Client: A tyrosine sits between an exposed strand and a helix in my target, profilin from Patellogastropoda, and both a helix and the strands of my 72-residue minibinder rest against it.

The target is: MVPQQIVVGYSWKDYIAALLEKGHASKAAIHSCGEGKLWAGCLAFDISREEVLEIVDGFSDSSILRQYGININGKRYTLTRISEGKIMVGRDVFNGSGCVIYKCNTCVIICVHDENMSLGGCYSVVERIGDFLCNKSF

The starting binder is: QPEPDILRLILLRAFRRAAERNPSLRPYYNLLRNVRSFEEARAAAEVRVRRTEDGQLVFVIRLDPEALARAQ

Modelled complex:
Amino acid sequence: MVPQQIVVGYSWKDYIAALLEKGHASKAAIHSCGEGKLWAGCLAFDISREEVLEIVDGFSDSSILRQYGININGKRYTLTRISEGKIMVGRDVFNGSGCVIYKCNTCVIICVHDENMSLGGCYSVVERIGDFLCNKSF
Amino acid sequence: QPEPDILRLILLRAFRRAAERNPSLRPYYNLLRNVRSFEEARAAAEVRVRRTEDGQLVFVIRLDPEALARAQ
């Protein structure tokens, strides 16, 4: 075989399917940062434009999210940290469920995990995808 | 032992679908299946992501068969 340039199509849905299959996120979606439009997401996980834009704004100024919480598909999580201005972590005050959100330049990856899933596992897969998307392709 | 790399999973699935549609890609897919991590694949092949004019995603992969074999 000789060196070749190969072009292989895929979609934003492939990221969602992989996130769910790894078993560290129970629901996942990717939305645009500018208008909060859906690029891909799993079923029964409808994050409103207003919810997305409030999350995106929270990366620049977290005061509203720290006071009122992170709202995702009508459920509220307490903001616990934002790492390096890129990854936001939230926890449900009543159980072990939570969310991990990665903001890229043009999109935001939003994942939630059930109480039977670890934050560490969810954080790891979200960070891996987000770092890849935010950095130039290799 | 670390968990299987999620990026490797995504890449291999996309490549598998492409090889099903284009049998000439199957030897390259088989080579990529034998690397253990996305970092090994990047050492053996240049993998970039582009967004096309119509908004679709593509992996742009430049395979060096000799480098890929060495990554085993």

Consultant: That is the target's Y10. The binder's second strand pairs with the target strand leading up to it, while its first helix lies across the target's helices. All structures and outcomes here are computed, with no experimental measurement behind them.

Client: In the binder's first helix, A14 grazes the target's V8, G9 and Y10. What does A14D do?

Consultant: Predicted affinity falls sharply, and the binder has no reliable placement. Aspartate probably brings a charge into a tight space with little water to stabilize it. Alanine stays.

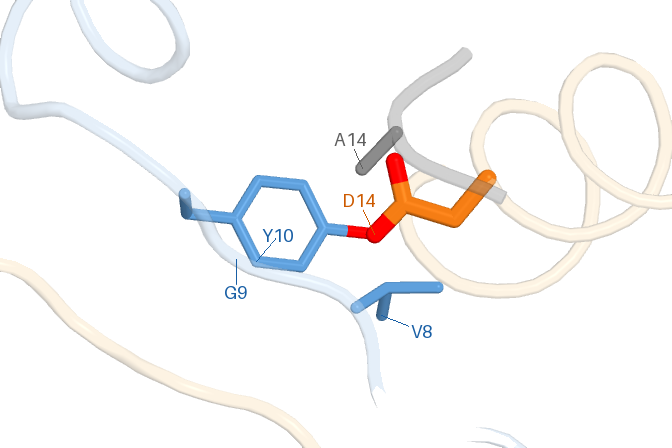
A14D beside target V8, G9 and Y10, with the old side chain gray, the new one orange and target residues blue. These views use one predicted model apiece and draw its polar contacts as dashes; the text follows the consensus of the predictions, so the two can differ.

Client: What about A14W with R51M and I61E? On the binder's strands, R51 rests on target W39 and I61 pairs with the backbone of target I6.

Consultant: The modelled interface deteriorates badly, leaving no convincing arrangement. Tryptophan may be too bulky, or glutamate may disturb the strand pairing, but their effects cannot be separated.

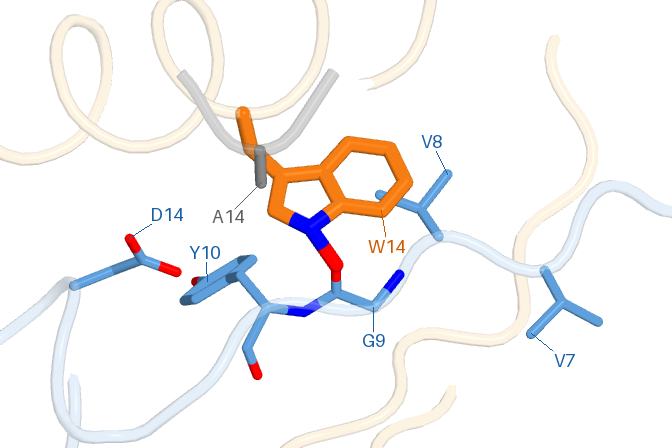
A14W near target V7, V8, G9, Y10 and D14.

Client: And E3K, L25E and L57N? Loop residue E3 hydrogen-bonds to target H24, and second-helix L25 touches target I6. Second-strand L57 pairs with target Y10 and lies against S11 and W12.

Consultant: Together they are predicted to diminish binding greatly, and the binder's position becomes uncertain. Making two hydrophobic contact residues polar is a plausible cause. The starting design stands.

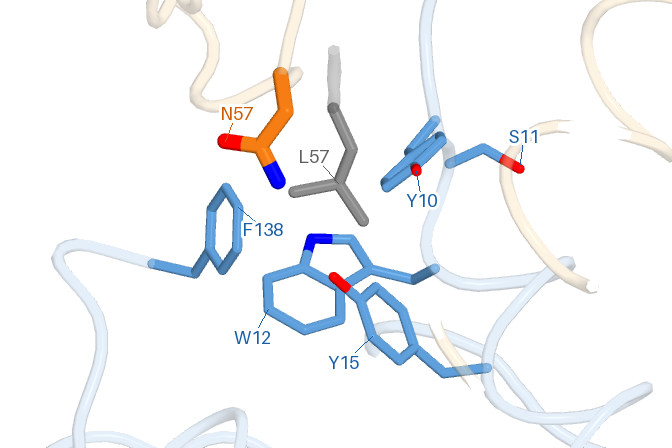
L57N among target Y10, S11, W12, Y15 and F138.

Client: First-helix F15 lies against the target's I6 and V8. How does F15L fare?

Consultant: Predicted affinity rises, making this the best design so far. Leucine only brushes those residues, but binder L57 gains target F138 and binder I61 gains target I6, while binder F59 and L63 lose some packing. The smaller side chain may let the strands settle differently.

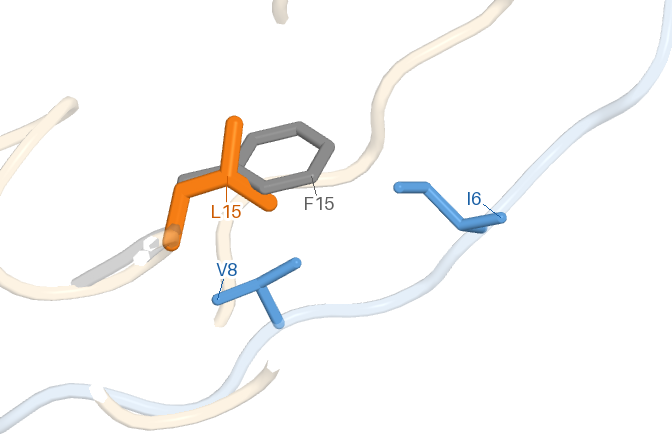
F15L beside target I6 and V8.

Client: With F15L carried forward, what about Q56E, at a second-strand position with no lasting target contact?

Consultant: Predicted affinity holds level. Glutamate just skims target Y10, apparently adding little, and is not adopted.

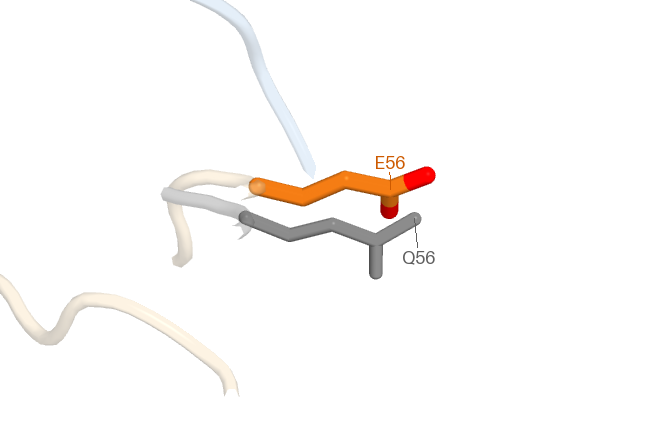
Q56E, with no target residue close enough to draw.

Client: First-strand R51 now leans on target F138. What happens with R51Q?

Consultant: The modelled interface is about as good as before. Glutamine also meets F138, and binder Y28 and L68 pick up target V2. The positive charge seems dispensable, though R51 remains.

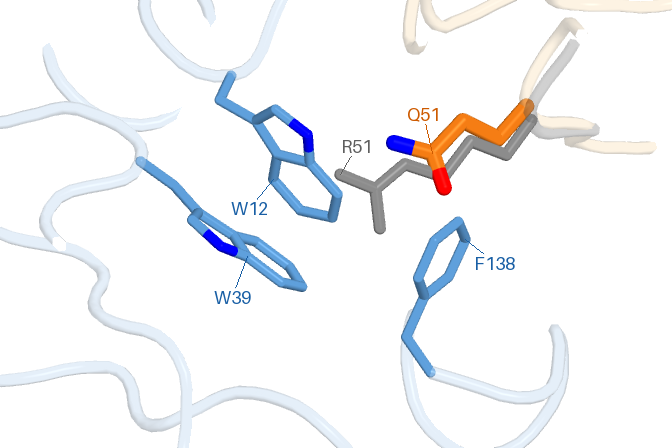
R51Q near target W12, W39 and F138.

Client: The binder's D5, just before the first helix, forms a salt bridge with target R128. What of D5Q?

Consultant: There is a large fall in predicted affinity. Glutamine finds no stable partner, and the binder's nearby I6 and L7 lose some packing. The bridge probably anchors the start of the helix, so aspartate is retained.

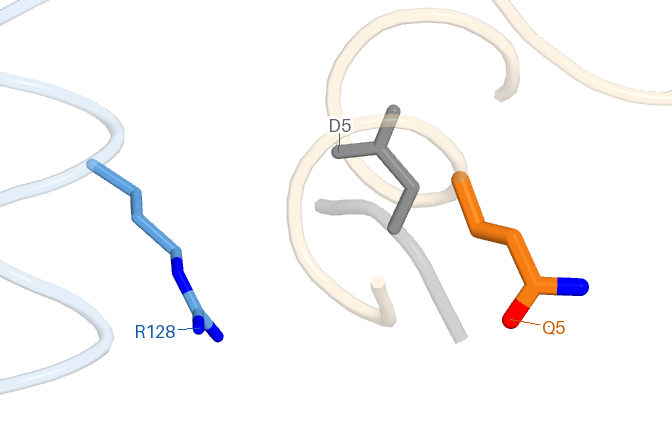
D5Q beside target R128.

Client: The binder's A18, in the first helix, lightly touches target V8. Does A18V matter?

Consultant: It makes little difference to predicted binding. Valine sits more fully against V8, but gains around target K22 come with lost packing at binder L7 and V49. These may cancel out, and alanine stays.

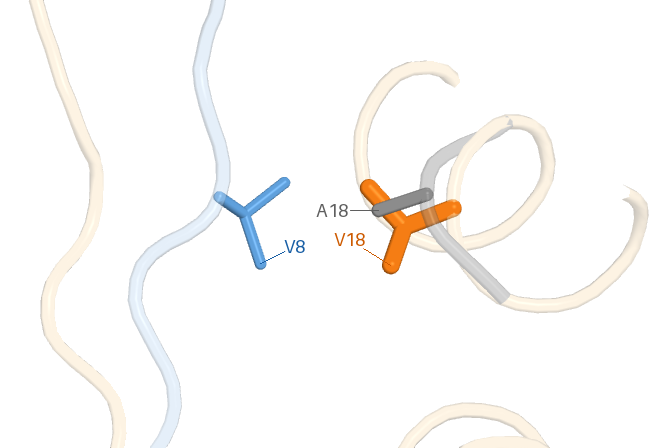
A18V beside target V8.

Client: Binder D5, R13 and R17 form salt bridges with target R128, E21 and D14, respectively. Suppose a candidate combines D5E, R13K and R17E?

Consultant: That is predicted to diminish binding severely, with no dependable pose, so it is dropped. R17E is the natural suspect because it sets an acid opposite target D14, but the other changes alter side-chain reach and could contribute.

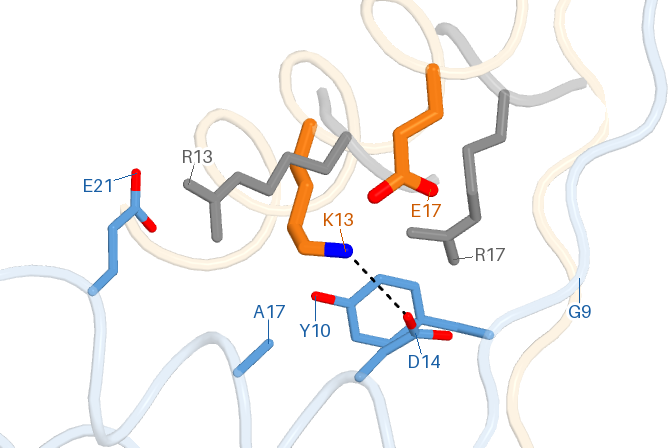
R13K and R17E near target D14 and E21.

Client: How about L7V, R50E and V58A? First-helix L7 touches target R128, I129 and F132. On the strands, R50 has no regular partner and V58 meets target V7 and V8.

Consultant: Predicted affinity is essentially unchanged, and none is kept. The new valine holds target R128 and F132 but loses I129, the glutamate stays unengaged, and the alanine skims the target strand. Modest trimming appears tolerable in this combination.

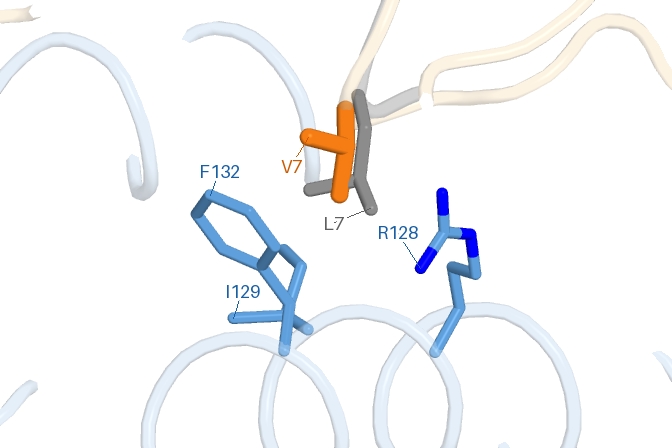
L7V against target R128, I129 and F132.

Client: First-helix I10 nestles among the target's Y10, Y15 and A18. What does I10M give?

Consultant: The modelled interface deteriorates markedly. Methionine keeps those partners and even reaches target I129, yet the binder's I6 loses target L19 and V125. Contacts also appear elsewhere, so the explanation is uncertain, but branched isoleucine may seat the helix better. It stays.

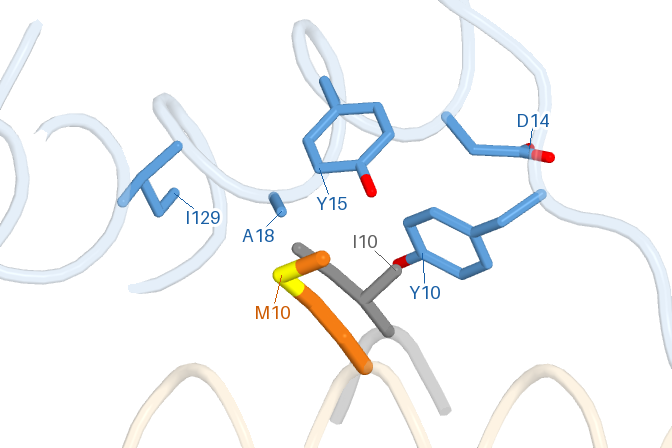
I10M among target Y10, Y15, A18 and I129.

Client: Consider R42E, Q56E and L57P. Third-helix R42 lies near target K136, and Q56 is still unengaged. L57 pairs with target Y10 and touches S11, W12 and F138.

Consultant: This combination is predicted to boost binding and becomes the best design so far. Neither glutamate makes a steady contact, and proline keeps target W12 and F138 but lacks the backbone bond in this model. Relief of repulsion from target K136 is a reasonable guess, although no candidate isolates R42E.

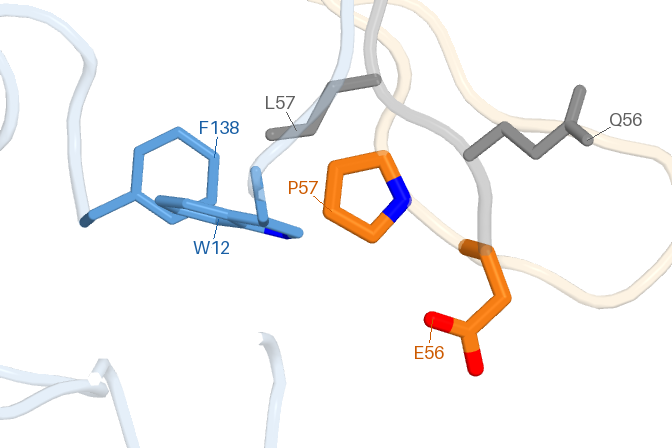
L57P and Q56E near target W12 and F138, with the old binder laid onto the new pose.

Client: Building on those three, what about L15D? That first-helix leucine only brushes target V8.

Consultant: Predicted affinity falls steeply, and no trustworthy complex emerges. Since phenylalanine and leucine are both accommodated, the position probably needs a hydrophobic side chain, perhaps for the binder's own fold too. Leucine remains.

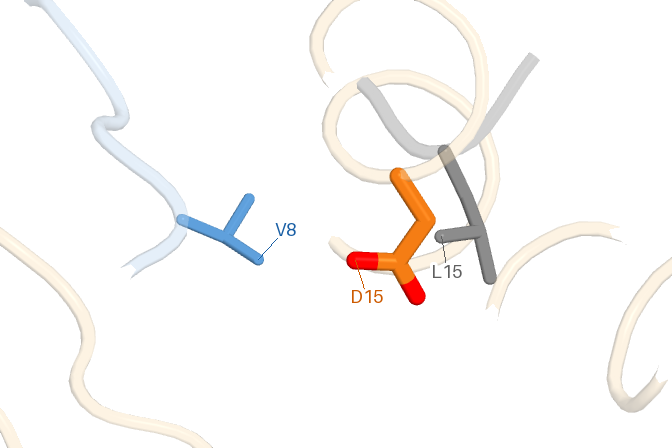
L15D beside target V8.

Client: L63, in the loop after the binder's second strand, now touches target I6 and bonds to its backbone. And L63I?

Consultant: The prediction hardly moves. Isoleucine preserves both interactions, as seems natural for a side chain of the same size, and is not carried forward.

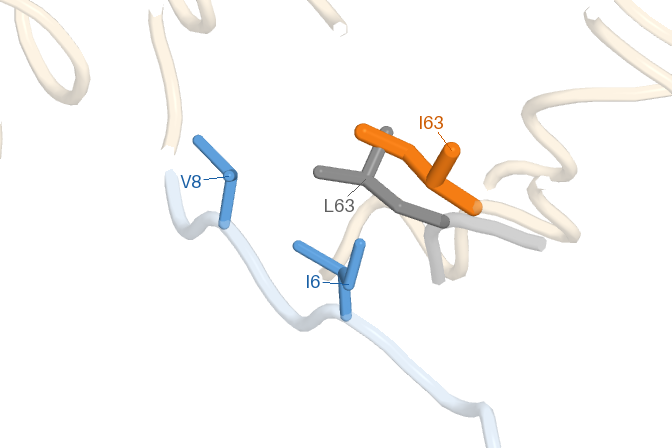
L63I near target I6 and V8.

Client: What if that same leucine against target I6 is shortened, with L63A?

Consultant: The modelled interface improves, so this is now the best design so far. The pose shifts, and alanine bonds to the backbone of target Q4 instead. Binder L25 and P27 gain target I6 and V2, respectively, while some contacts elsewhere lapse. Less bulk may let the target's N-terminal stretch lie closer to the second helix.

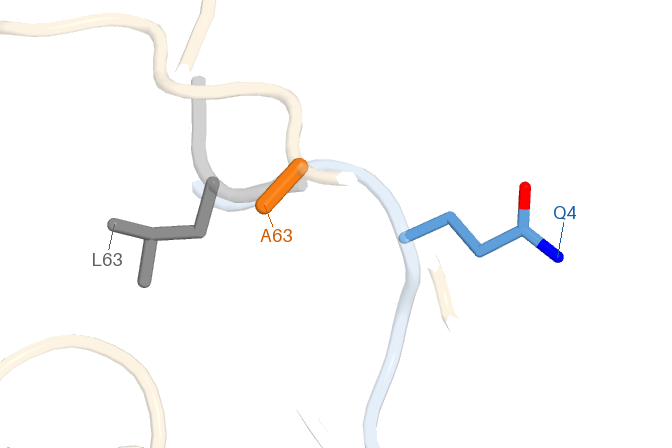
L63A near target Q4, with the old binder laid onto the new pose.

Client: With L63A in place, binder A18 rests on target V8. How does A18S compare?

Consultant: Predicted binding is much the same, so alanine stays. Serine grazes target V8 and G9. Given the earlier valine result, this position seems to accept various small side chains.

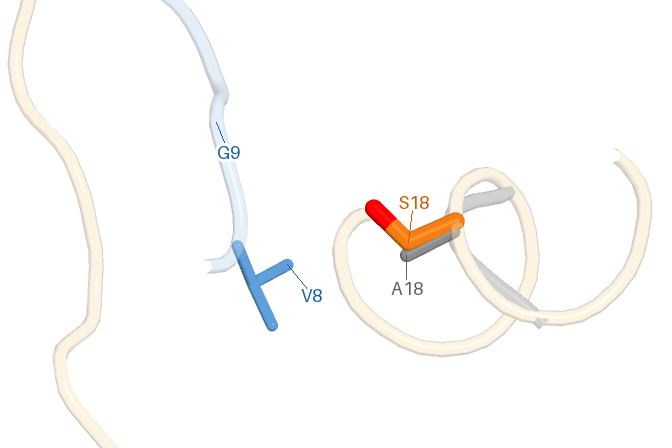
A18S beside target V8 and G9.

Client: Binder P57 now has a backbone bond to target Y10 and touches S11 and W12 as well. What does reverting it with P57L do?

Consultant: Predicted affinity neither rises nor falls appreciably. Leucine keeps the bond and exchanges target S11 for Y15 and F138. Either residue appears to serve, which suggests proline is not essential to the earlier gain, though it is retained.

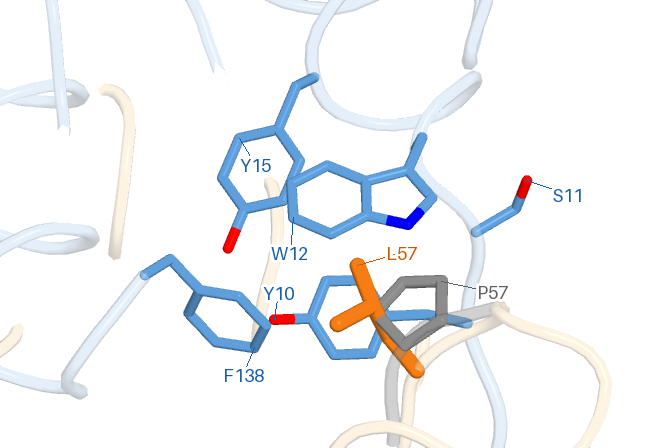
P57L among target Y10, S11, W12, Y15 and F138.

Client: Next to it, E56 now hydrogen-bonds to target S11 and the backbone of W12. What about E56R?

Consultant: The modelled interface comes out comparable. Arginine gives up those bonds and only skims target Y10 and W12, so they probably contribute little, consistent with the neutral Q56E result. Glutamate stays.

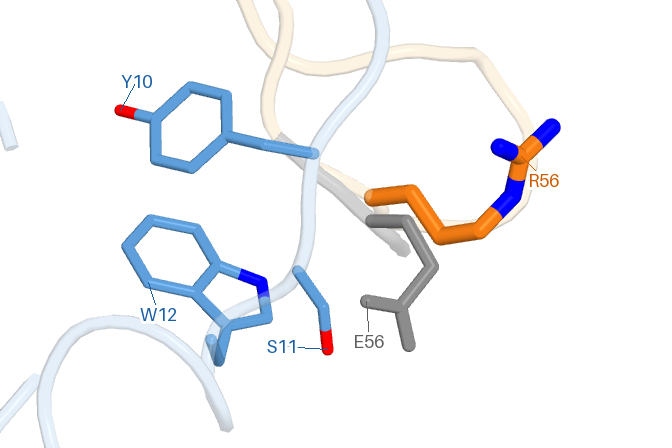
E56R near target Y10, S11 and W12.

Client: Which design comes out best overall?

Consultant: The one carrying F15L, R42E, Q56E, L57P and L63A. Its predicted binding is far better than the starting design's, and its interface is modelled with confidence.

Its sequence is: QPEPDILRLILLRALRRAAERNPSLRPYYNLLRNVRSFEEAEAAAEVRVRRTEDGEPVFVIRADPEALARAQ

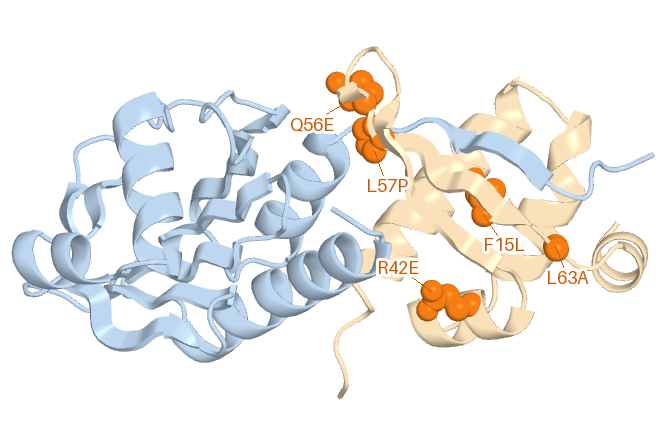
The whole final complex, with the target pale blue, the binder pale orange and side chains that differ from the start as orange spheres.

Client: So what does this target want from a binder?

Consultant: The predictions favor a strand whose backbone, at binder positions 57, 59, 61 and 63, pairs with target Y10, V8, I6 and Q4. Beside it, binder I6, L7 and I10 present a hydrophobic face to the target's helices, with isoleucine preferred over methionine at 10. Around that face, binder D5 and E39 meet target R128, R13 meets target E21, R17 meets target D14, and E42 ends up bridging to target K136.

They also favor a small residue at binder position 14, leucine at 15 and alanine at 63, while 18, 51 and 56 allow some variety and 57 takes leucine or proline. Avoid aspartate at 14 or 15 and losing the acid at 5. On the less direct evidence of combined changes, be wary of bulk at 14, an acid facing target D14, and polar replacements at binder positions 25, 57 and 61.